The target was a cold shock CspA family protein from Arthrobacter.

Target sequence: MNSARAKAMVCFWKAEEGWGELILPDGKKCFAHFSVIEQSGGYRSLKAGDLVDVEWTAASQDEYAFVAVSIQPL

Starting antibody Fv, numbered sequentially along each chain: VH: EVTLKESGPALVKPTQTLTLTCTFSGFSLSTDDVAVGWIRQPPGKALEWLANILWDDSKYYNPSLKNRLTISKDTSKNQVVLTMTNMDPVDTATYYCARILVDKGLVWGQGTMVTVSS VL: DIQMTQSPSSLSASVGDRVTITCLASEDVIRYLAWYQQKPGKAPKLLIYAADKLGSGVPSRFSGSGSGTDYTLTISSLQPEDFATYYCQQLSFDSSTFGGGTKVEIK

Computed backbone of the complex, before any changes:
């Protein structure tokens, strides 16, 4: 699996659907699903403005060309 | 082309409430990576961030001023409104609105000078 | 909240000089950082975004660098029109704080 790590900011988060969008400083937009959030216990969620460490890959998900495979909240 | 224009009173008396309107074009505050913010600059002093409002109606304020500030939007009119209570002569400044893209920086309005004086 | 410390607060330089301005963030801002130029009586103008990307129409003598908490704006050969005040800014959806500014004056 070809993946990369970067720090990113959460652009929006749809809590009822469990997904959102990350934006990297270079402008890449990355699809993020709640299941890849590395967080013990509780409800896995993010919010706009949160900073994360993301492992992402080039993959097609709806209109996104980049998909998160692991997210560590910062 | 993105443009923003501030409007409101040029003169406000101490203790009064200031209401400023930002009217913008060239973008919609319903896209999911944009915010509109307010920044002020007293004469001869540094820029000071006041507040942001996001497309999803989330609102964020400078902590030192948050008890005095209210930000709102009317997406149908392409407007953002800032209200600041209990104005004081030290609040004399040029007030700017700006479109915010965190990965692209700000696009600024021309600014409006507000003088607080009896 | 994130505090931005900009240095120097002012400097004097001659046309042709290399000018360096620094900005220190109180927390890692992960390159969500911009630089602006402001001339008296005018709105600030974007120079650099995303730490090192040149704004539209900005001369190539301007450059940005840095990561983490430490960022730098460089003017490689100062021109007469570059005498102005410069500001750094961290950008986030939940805050947008500025440095205190650096006034660049003619020597």
């Amino acid at each position: 699996m070809n993946s990369a790590r970067a720090k990113a900011m959460v652009c929006f988060w749809k809590a009822e659907e469990g997904w959102g969008e990350l934006i990297l400083p270079d402008g890449k937009k990355c699809f993020a699903h709640f299941s890849v959030i590395e967080q013990s216990g509780g409800y896995r969620s993010l919010k706009a403005g949160d900073l994360v460490d993301v492992e992402w890959t080039a993959a097609s998900q709806d209109e996104y060309a980049f998909v998160a495979v692991s997210i560590q909240p910062l | 082309e993105v443009t923003l224009k501030e409007s409101g009173p040029a003169l406000v008396k101490p203790t009064q409430t200031l209401t400023l309107t930002c009217t913008f074009s060239g973008f919609s505050l319903s896209t999911d990576d944009v915010a509109v913010g307010w920044i002020r600059q007293p004469p001869g002093k540094a820029l000071e961030w006041l507040a942001n409002i996001l497309w999803d109606d989330s609102k964020y304020y400078n902590p030192s001023l948050k008890n005095r500030l209210t930000i709102s939007k009317d997406t149908s009119k392409n407007q953002v409104v800032l209200t600041m209570t209990n104005m004081d002569p030290v609040d004399t400044a040029t007030y700017y609105c700006a479109r915010i893209l965190v990965d692209k920086g700000l696009v600024w309005g021309q600014g409006t000078m507000v003088t607080v004086s009896s | 909240d994130i505090q931005m410390t900009q240095s120097p607060s002012s400097l004097s330089a001659s046309v042709g000089d290399r000018v360096t301005i620094t900005c220190l963030a109180s927390e890692d801002v992960i390159r969500y950082l911009a630089w602006y130029q402001q001339k008296p009586g005018k709105a600030p103008k974007l120079l650099i975004y995303a730490a090192d990307k040149l704004g539209s129409g900005v001369p190539s003598r301007f450059s940005g660098s840095g990561s983490g908490t430490d960022y730098t704006l460089t003017i490689s050969s100062l021109q007469p029109e570059d005498f102005a005040t410069y500001y750094c800014q961290q950008l986030s959806f939940d805050s947008s704080t500025f440095g205190g500014g650096t006034k660049v004056e003619i020597k």

All structures and binding outcomes here were computed predictions, not laboratory measurements.

## Design 1: heavy-chain 55

If heavy-chain Trp55 was changed to Phe, binding was predicted to be better. Both rings rested against target Phe12, so the smaller one may simply have fitted more comfortably. Elsewhere, heavy-chain Asp103 reached target Gly27, and heavy-chain Asp33 came near the similarly charged target Glu21. This design became the parent sequence.

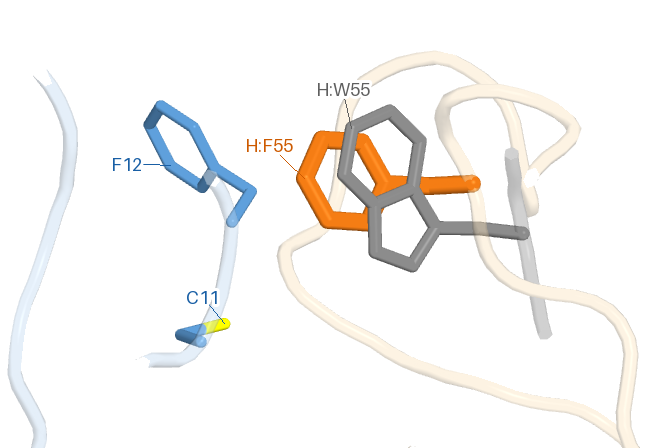
Heavy-chain Trp55 to Phe, with the old side chain in gray, the new one in orange, and target Cys11 and Phe12 in blue. In every panel, a dashed line is a polar contact in that particular model; the text goes by what most predictions agree on, which may be fewer bonds.

## Design 2: heavy-chain 103, light-chain 91

Heavy-chain Asp103 to Thr with light-chain Leu91 to Phe was flagged in prediction as far looser than the parent sequence. Asp103 had lain against target Ile23 and Gly27, while Leu91 only grazed target Met9. The variant could not be placed reliably, so no new contacts explained the loss. Neither edit was kept.

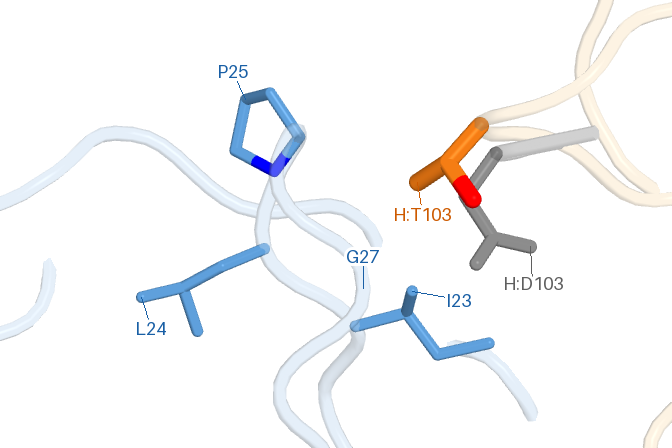
Heavy-chain Asp103 to Thr beside target Ile23, Leu24, Pro25 and Gly27.

## Design 3: heavy-chain 33

The predicted effect of heavy-chain Asp33 to Arg on affinity was strongly detrimental. Asp33 had contacted target Cys11 and Phe12 and formed a salt bridge with target Lys29, despite sitting near target Glu21. No dependable pose emerged, but a long, positive side chain might have crowded the site or repelled Lys29. The parent sequence stood.

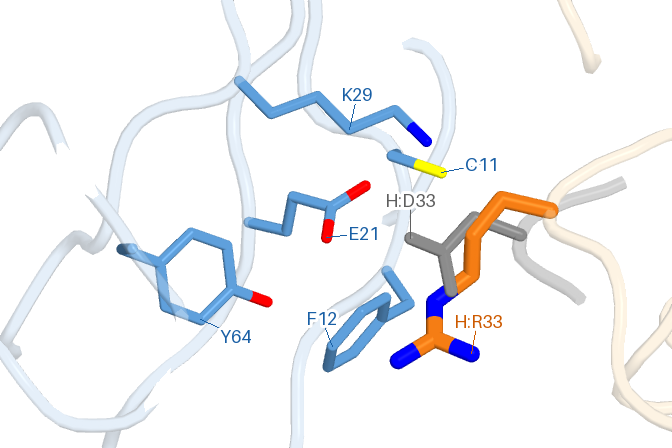
Heavy-chain Asp33 to Arg among target Cys11, Phe12, Glu21 and Lys29.

## Design 4: light-chain 91 and 94

A variant with light-chain Leu91 to Ala and Asp94 to Lys was built from the parent sequence, and was predicted to be the weaker binder. Ala91 grazed target Met9, as Leu had. Position 94, in CDR-L3, traded a salt bridge with target Lys47 for one with target Asp50 and settled against target Gly49. Among other shifts, heavy-chain Asp33 lost its bridge to target Lys29. That loss, or reduced loop support from Ala91, may have outweighed the new contacts. The pair was dropped.

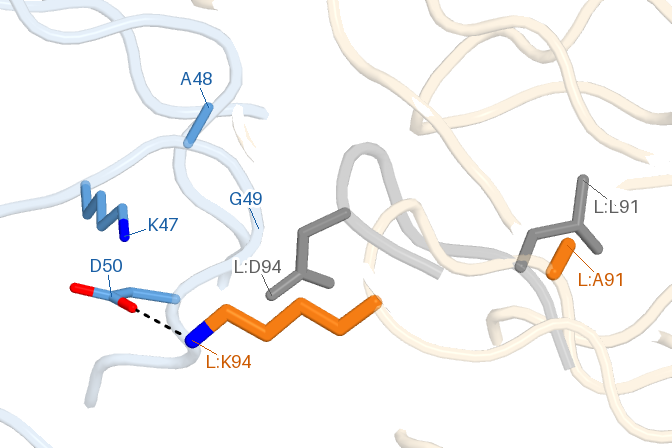
Light-chain Asp94 to Lys and Leu91 to Ala, with target Lys47, Ala48, Gly49 and Asp50.

## Design 5: heavy-chain 103, light-chain 32

With heavy-chain Asp103 to Ser and light-chain Tyr32 to Ile, the modelled antibody appeared to bind far less tightly. Tyr32, in CDR-L1, had nestled against target Ala8, Met9, Leu24, Pro25 and Leu51 and hydrogen-bonded to the backbone of target Met9 and Ile23. Ile offered neither a flat ring nor a hydroxyl, a plausible cause, although Ser103 could also have contributed. The design lacked a credible pose and was discarded.

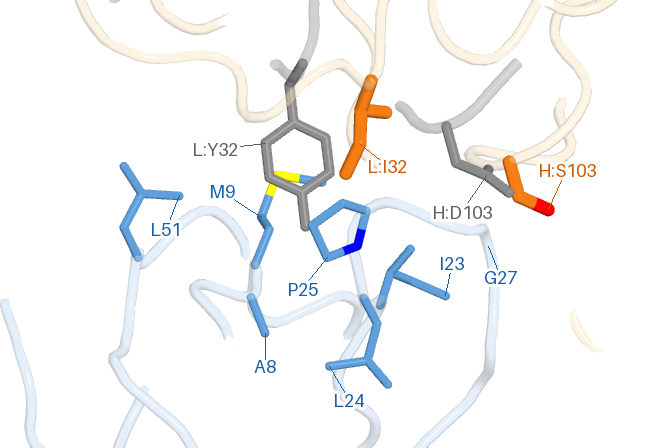
Light-chain Tyr32 to Ile and heavy-chain Asp103 to Ser near target Met9, Ile23, Pro25 and Gly27.

## Design 6: light-chain 93 and 94

If light-chain Phe93 to Asp and Asp94 to Ser were made together, binding was expected to be much poorer. Phe93 had covered target Met9 and Cys11, a nonpolar patch probably ill suited to a carboxylate, and Ser could not replace the salt bridge from Asp94 to target Lys47. The new binding geometry was uncertain, and the parent sequence was retained.

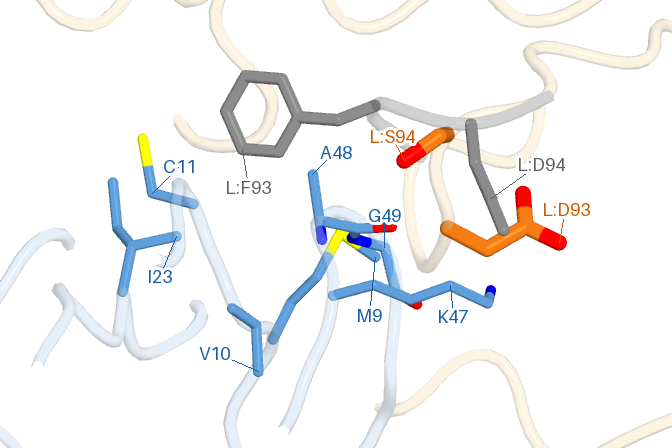
Light-chain Phe93 to Asp and Asp94 to Ser, overlaid on the parent pose near target Met9, Cys11 and Lys47.

## Design 7: heavy-chain 55, light-chain 32

The prediction flagged heavy-chain Phe55 to Tyr plus light-chain Tyr32 to Ile as much looser than the parent sequence. No trustworthy complex resulted. Position 55, previously against target Phe12, stayed aromatic, so losing the light-chain ring beside target Met9 seemed the likelier cause, though it was not isolated. Both edits were set aside.

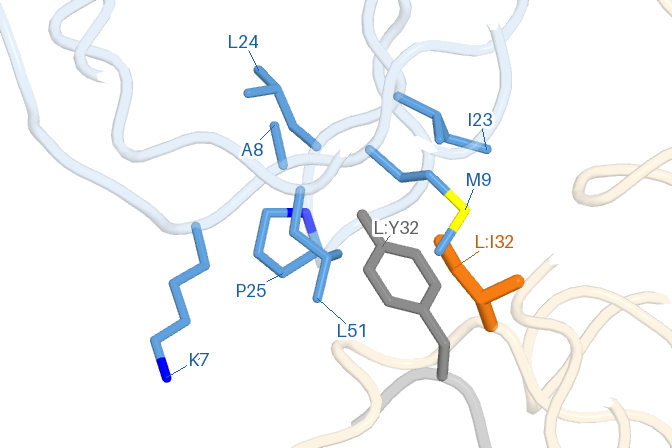
Light-chain Tyr32 to Ile facing target Met9, Ile23, Leu24 and Pro25.

## Design 8: heavy-chain 54, light-chain 30

The computed effect of heavy-chain Leu54 to Glu with light-chain Ile30 to His was highly detrimental to affinity. Leu54 had brushed target Cys11 and Ala48, and Ile30 had leaned on target Lys7 and Leu51. Both replacements were more polar and may have spoiled nonpolar packing, but no reliable pose was available to confirm this. Neither went forward.

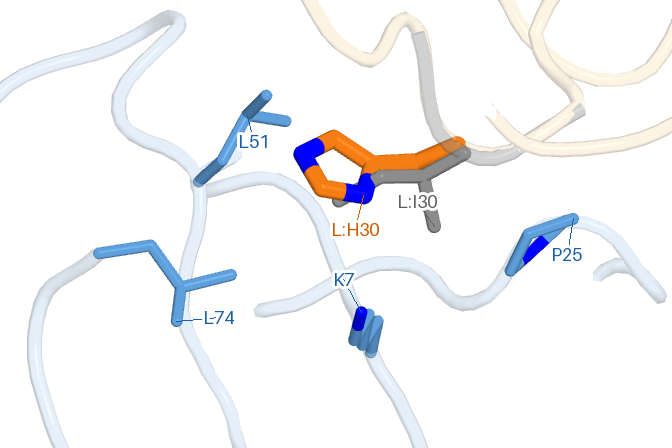
Light-chain Ile30 to His, overlaid on the parent pose beside target Lys7, Pro25, Leu51 and Leu74.

## Design 9: light-chain 50

The light-chain Ala50 to Gln variant, built from the parent sequence, was the far weaker binder in prediction. Ala50, in CDR-L2, had only just reached target Pro25. The variant found no convincing placement, perhaps because there was too little room for a longer polar side chain. Ala stayed.

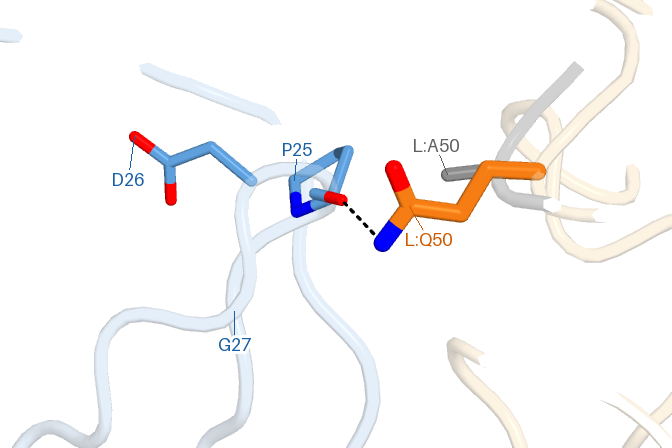
Light-chain Ala50 to Gln next to target Pro25, Asp26 and Gly27.

## Design 10: heavy-chain 103, light-chain 32

With heavy-chain Asp103 to Thr and light-chain Tyr32 to Phe, the antibody was predicted to bind about as tightly as before. Thr103 kept target Ile23 and exchanged target Gly27 for Pro25. Phe32 gave up the backbone hydrogen bonds and some packing but still met target Met9, Leu24 and Pro25. This suggested that the ring mattered more than the hydroxyl, although a new salt bridge from heavy-chain Asp32 to target Lys29 may have compensated. The parent sequence was unchanged.

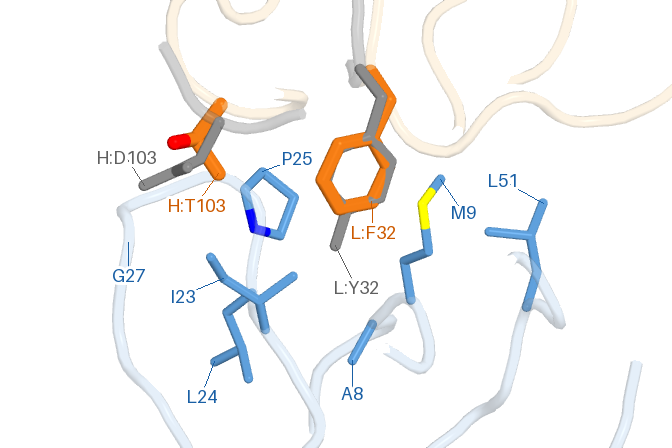
Light-chain Tyr32 to Phe and heavy-chain Asp103 to Thr, with target Met9, Ile23, Leu24 and Pro25.

## Design 11: light-chain 94

If light-chain Asp94 was changed to Tyr, predicted binding was far poorer. The edit removed the charge that had paired with target Lys47 and introduced a bulky ring, which may not have fitted beside that loop. The pose was too uncertain to establish the cause, and the edit was rejected.

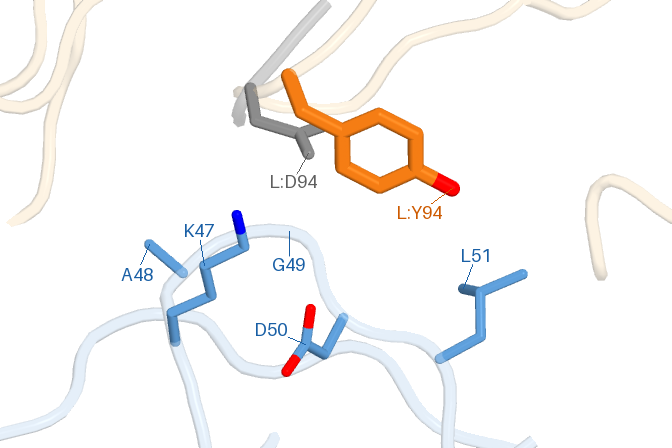
Light-chain Asp94 to Tyr alongside target Lys47 through Leu51.

## Design 12: heavy-chain 33, light-chain 94

Heavy-chain Asp33 to Phe with light-chain Asp94 to Ile was flagged as looser than the parent sequence in the modelling. Phe33 still contacted target Cys11 and Phe12, and Ile94 met target Gly49, but the salt bridges to target Lys29 and Lys47 were gone. Nonpolar contact apparently did not make up for these and the packing lost elsewhere. Neither edit was retained.

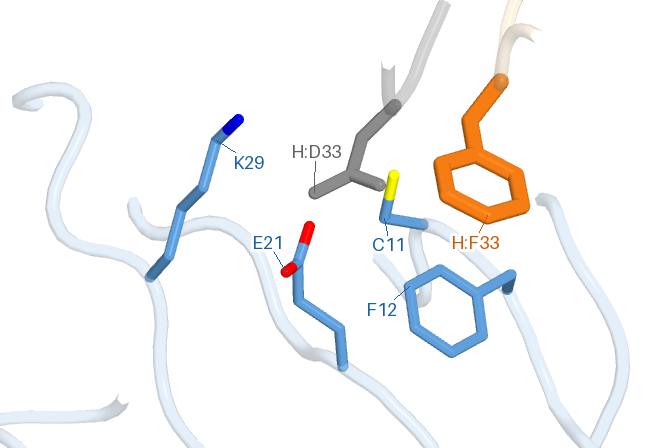
Heavy-chain Asp33 to Phe beside target Cys11, Phe12, Glu21 and Lys29.

## Design 13: light-chain 30 and 32

The expected effect of light-chain Ile30 to Ala plus Tyr32 to Ile on affinity was severely detrimental. Together, these edits cut back the CDR-L1 surface that had spanned target Lys7, Met9, Pro25 and Leu51. As in the earlier Ile32 designs, no clear binding mode emerged, though that edit always had a companion. The parent sequence remained.

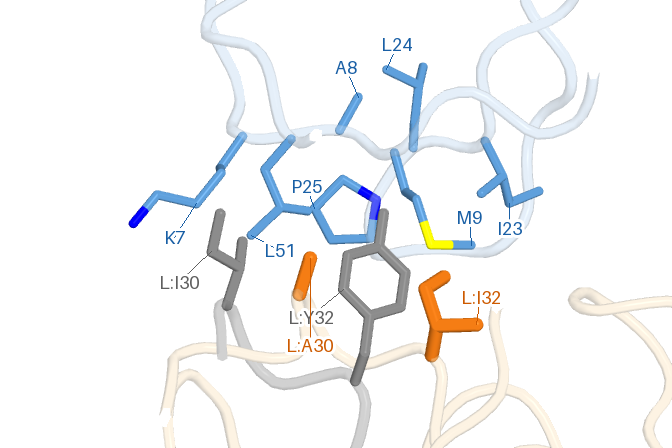
Light-chain Tyr32 to Ile and Ile30 to Ala near target Lys7, Met9, Pro25 and Leu51.

## Design 14: heavy-chain 103, light-chain 31

A variant carrying heavy-chain Asp103 to Gln and light-chain Arg31 to Ala was computed to be a weaker binder than the parent sequence. Gln103 lay against target Ile23 and Pro25, much as Thr had in design 10. Ala31 lost the arginine's slight touch on Pro25, and light-chain Asp28 lost its salt bridge to target Lys7, hinting that Arg31 helped position CDR-L1. The pair was not adopted.

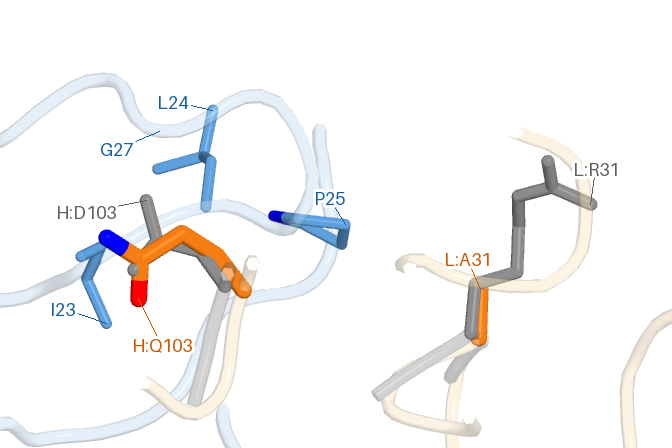
Heavy-chain Asp103 to Gln and light-chain Arg31 to Ala, with target Ile23, Leu24, Pro25 and Gly27.

## Design 15: heavy-chain 33, light-chain 94

With heavy-chain Asp33 to Gly and light-chain Asp94 to Lys, the modelled antibody appeared to bind far more tightly. Gly33 only skimmed target Cys11 and Phe12, shedding both the bridge to target Lys29 and the like-charge pairing with target Glu21. Neighbouring heavy-chain Asp32 now rested on Phe12 and bridged to target Lys14. Lys94 again exchanged target Lys47 for a salt bridge with target Asp50 and contact with target Gly49.

Because Lys94 had also appeared in the poorer design 4, room or flexibility from Gly33 may have been important, but neither edit was tested alone. Both entered the parent sequence.

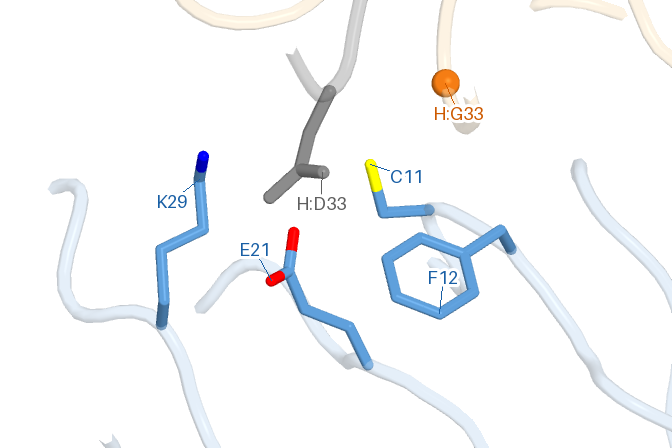
Heavy-chain Asp33 to Gly near target Cys11, Phe12, Glu21 and Lys29.

## Design 16: heavy-chain 58, light-chain 32

If heavy-chain Ser58 to Gly and light-chain Tyr32 to Phe were added, binding was predicted to be better. Position 58, in CDR-H2, made no consistent target contact either way. Phe32 kept its packing against target Met9 and Ile23 but lost the hydrogen bonds to their backbone. The contacts did not explain the gain. Both edits were carried forward.

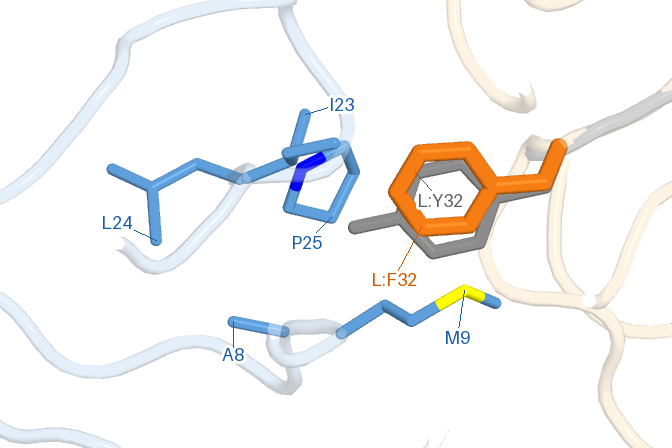
Light-chain Tyr32 to Phe beside target Ala8, Met9, Ile23, Leu24 and Pro25.

## The resulting sequence and its interface

Design 16 was the best overall, with a confidently modelled interface and far better predicted binding than the start. It carried heavy-chain Asp33 to Gly, Trp55 to Phe and Ser58 to Gly, plus light-chain Tyr32 to Phe and Asp94 to Lys.

Final sequence: VH: EVTLKESGPALVKPTQTLTLTCTFSGFSLSTDGVAVGWIRQPPGKALEWLANILFDDGKYYNPSLKNRLTISKDTSKNQVVLTMTNMDPVDTATYYCARILVDKGLVWGQGTMVTVSS VL: DIQMTQSPSSLSASVGDRVTITCLASEDVIRFLAWYQQKPGKAPKLLIYAADKLGSGVPSRFSGSGSGTDYTLTISSLQPEDFATYYCQQLSFKSSTFGGGTKVEIK

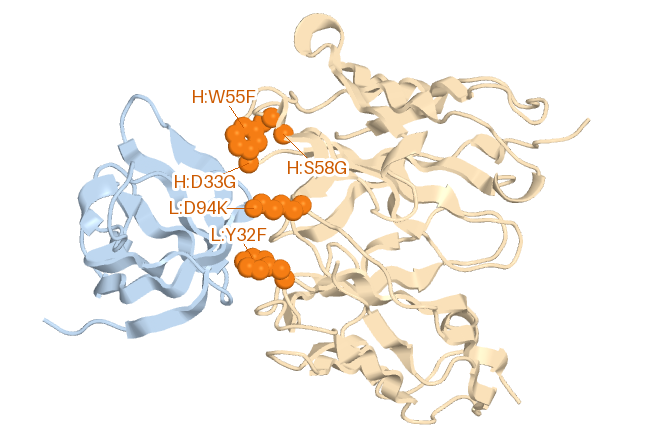
The final complex, with the target in pale blue, the antibody in pale orange and side chains differing from the start as orange spheres.

The predictions favored aromatic rings over the target's nonpolar strand residues: light-chain Phe32 or Tyr32 on Met9 and Ile23, light-chain Phe93 on Cys11, and heavy-chain Phe55, in preference to Trp, on Phe12. Light-chain Ile30 and heavy-chain Val102 added aliphatic packing along target Lys7 to Met9.

Around that core, they favored complementary charges, with light-chain Asp28 and Lys94 facing target Lys7 and Asp50, and heavy-chain Asp32 and Asp103 facing target Lys14 and Lys29. Lys94 fared best alongside Gly at heavy-chain 33.

They disfavored Arg at heavy-chain 33, Gln at light-chain 50 and Tyr at light-chain 94, each tested alone. Paired edits also argued, less directly, against losing the rings at light-chain 32 and 93 or replacing light-chain Ile30, Arg31 or Leu91.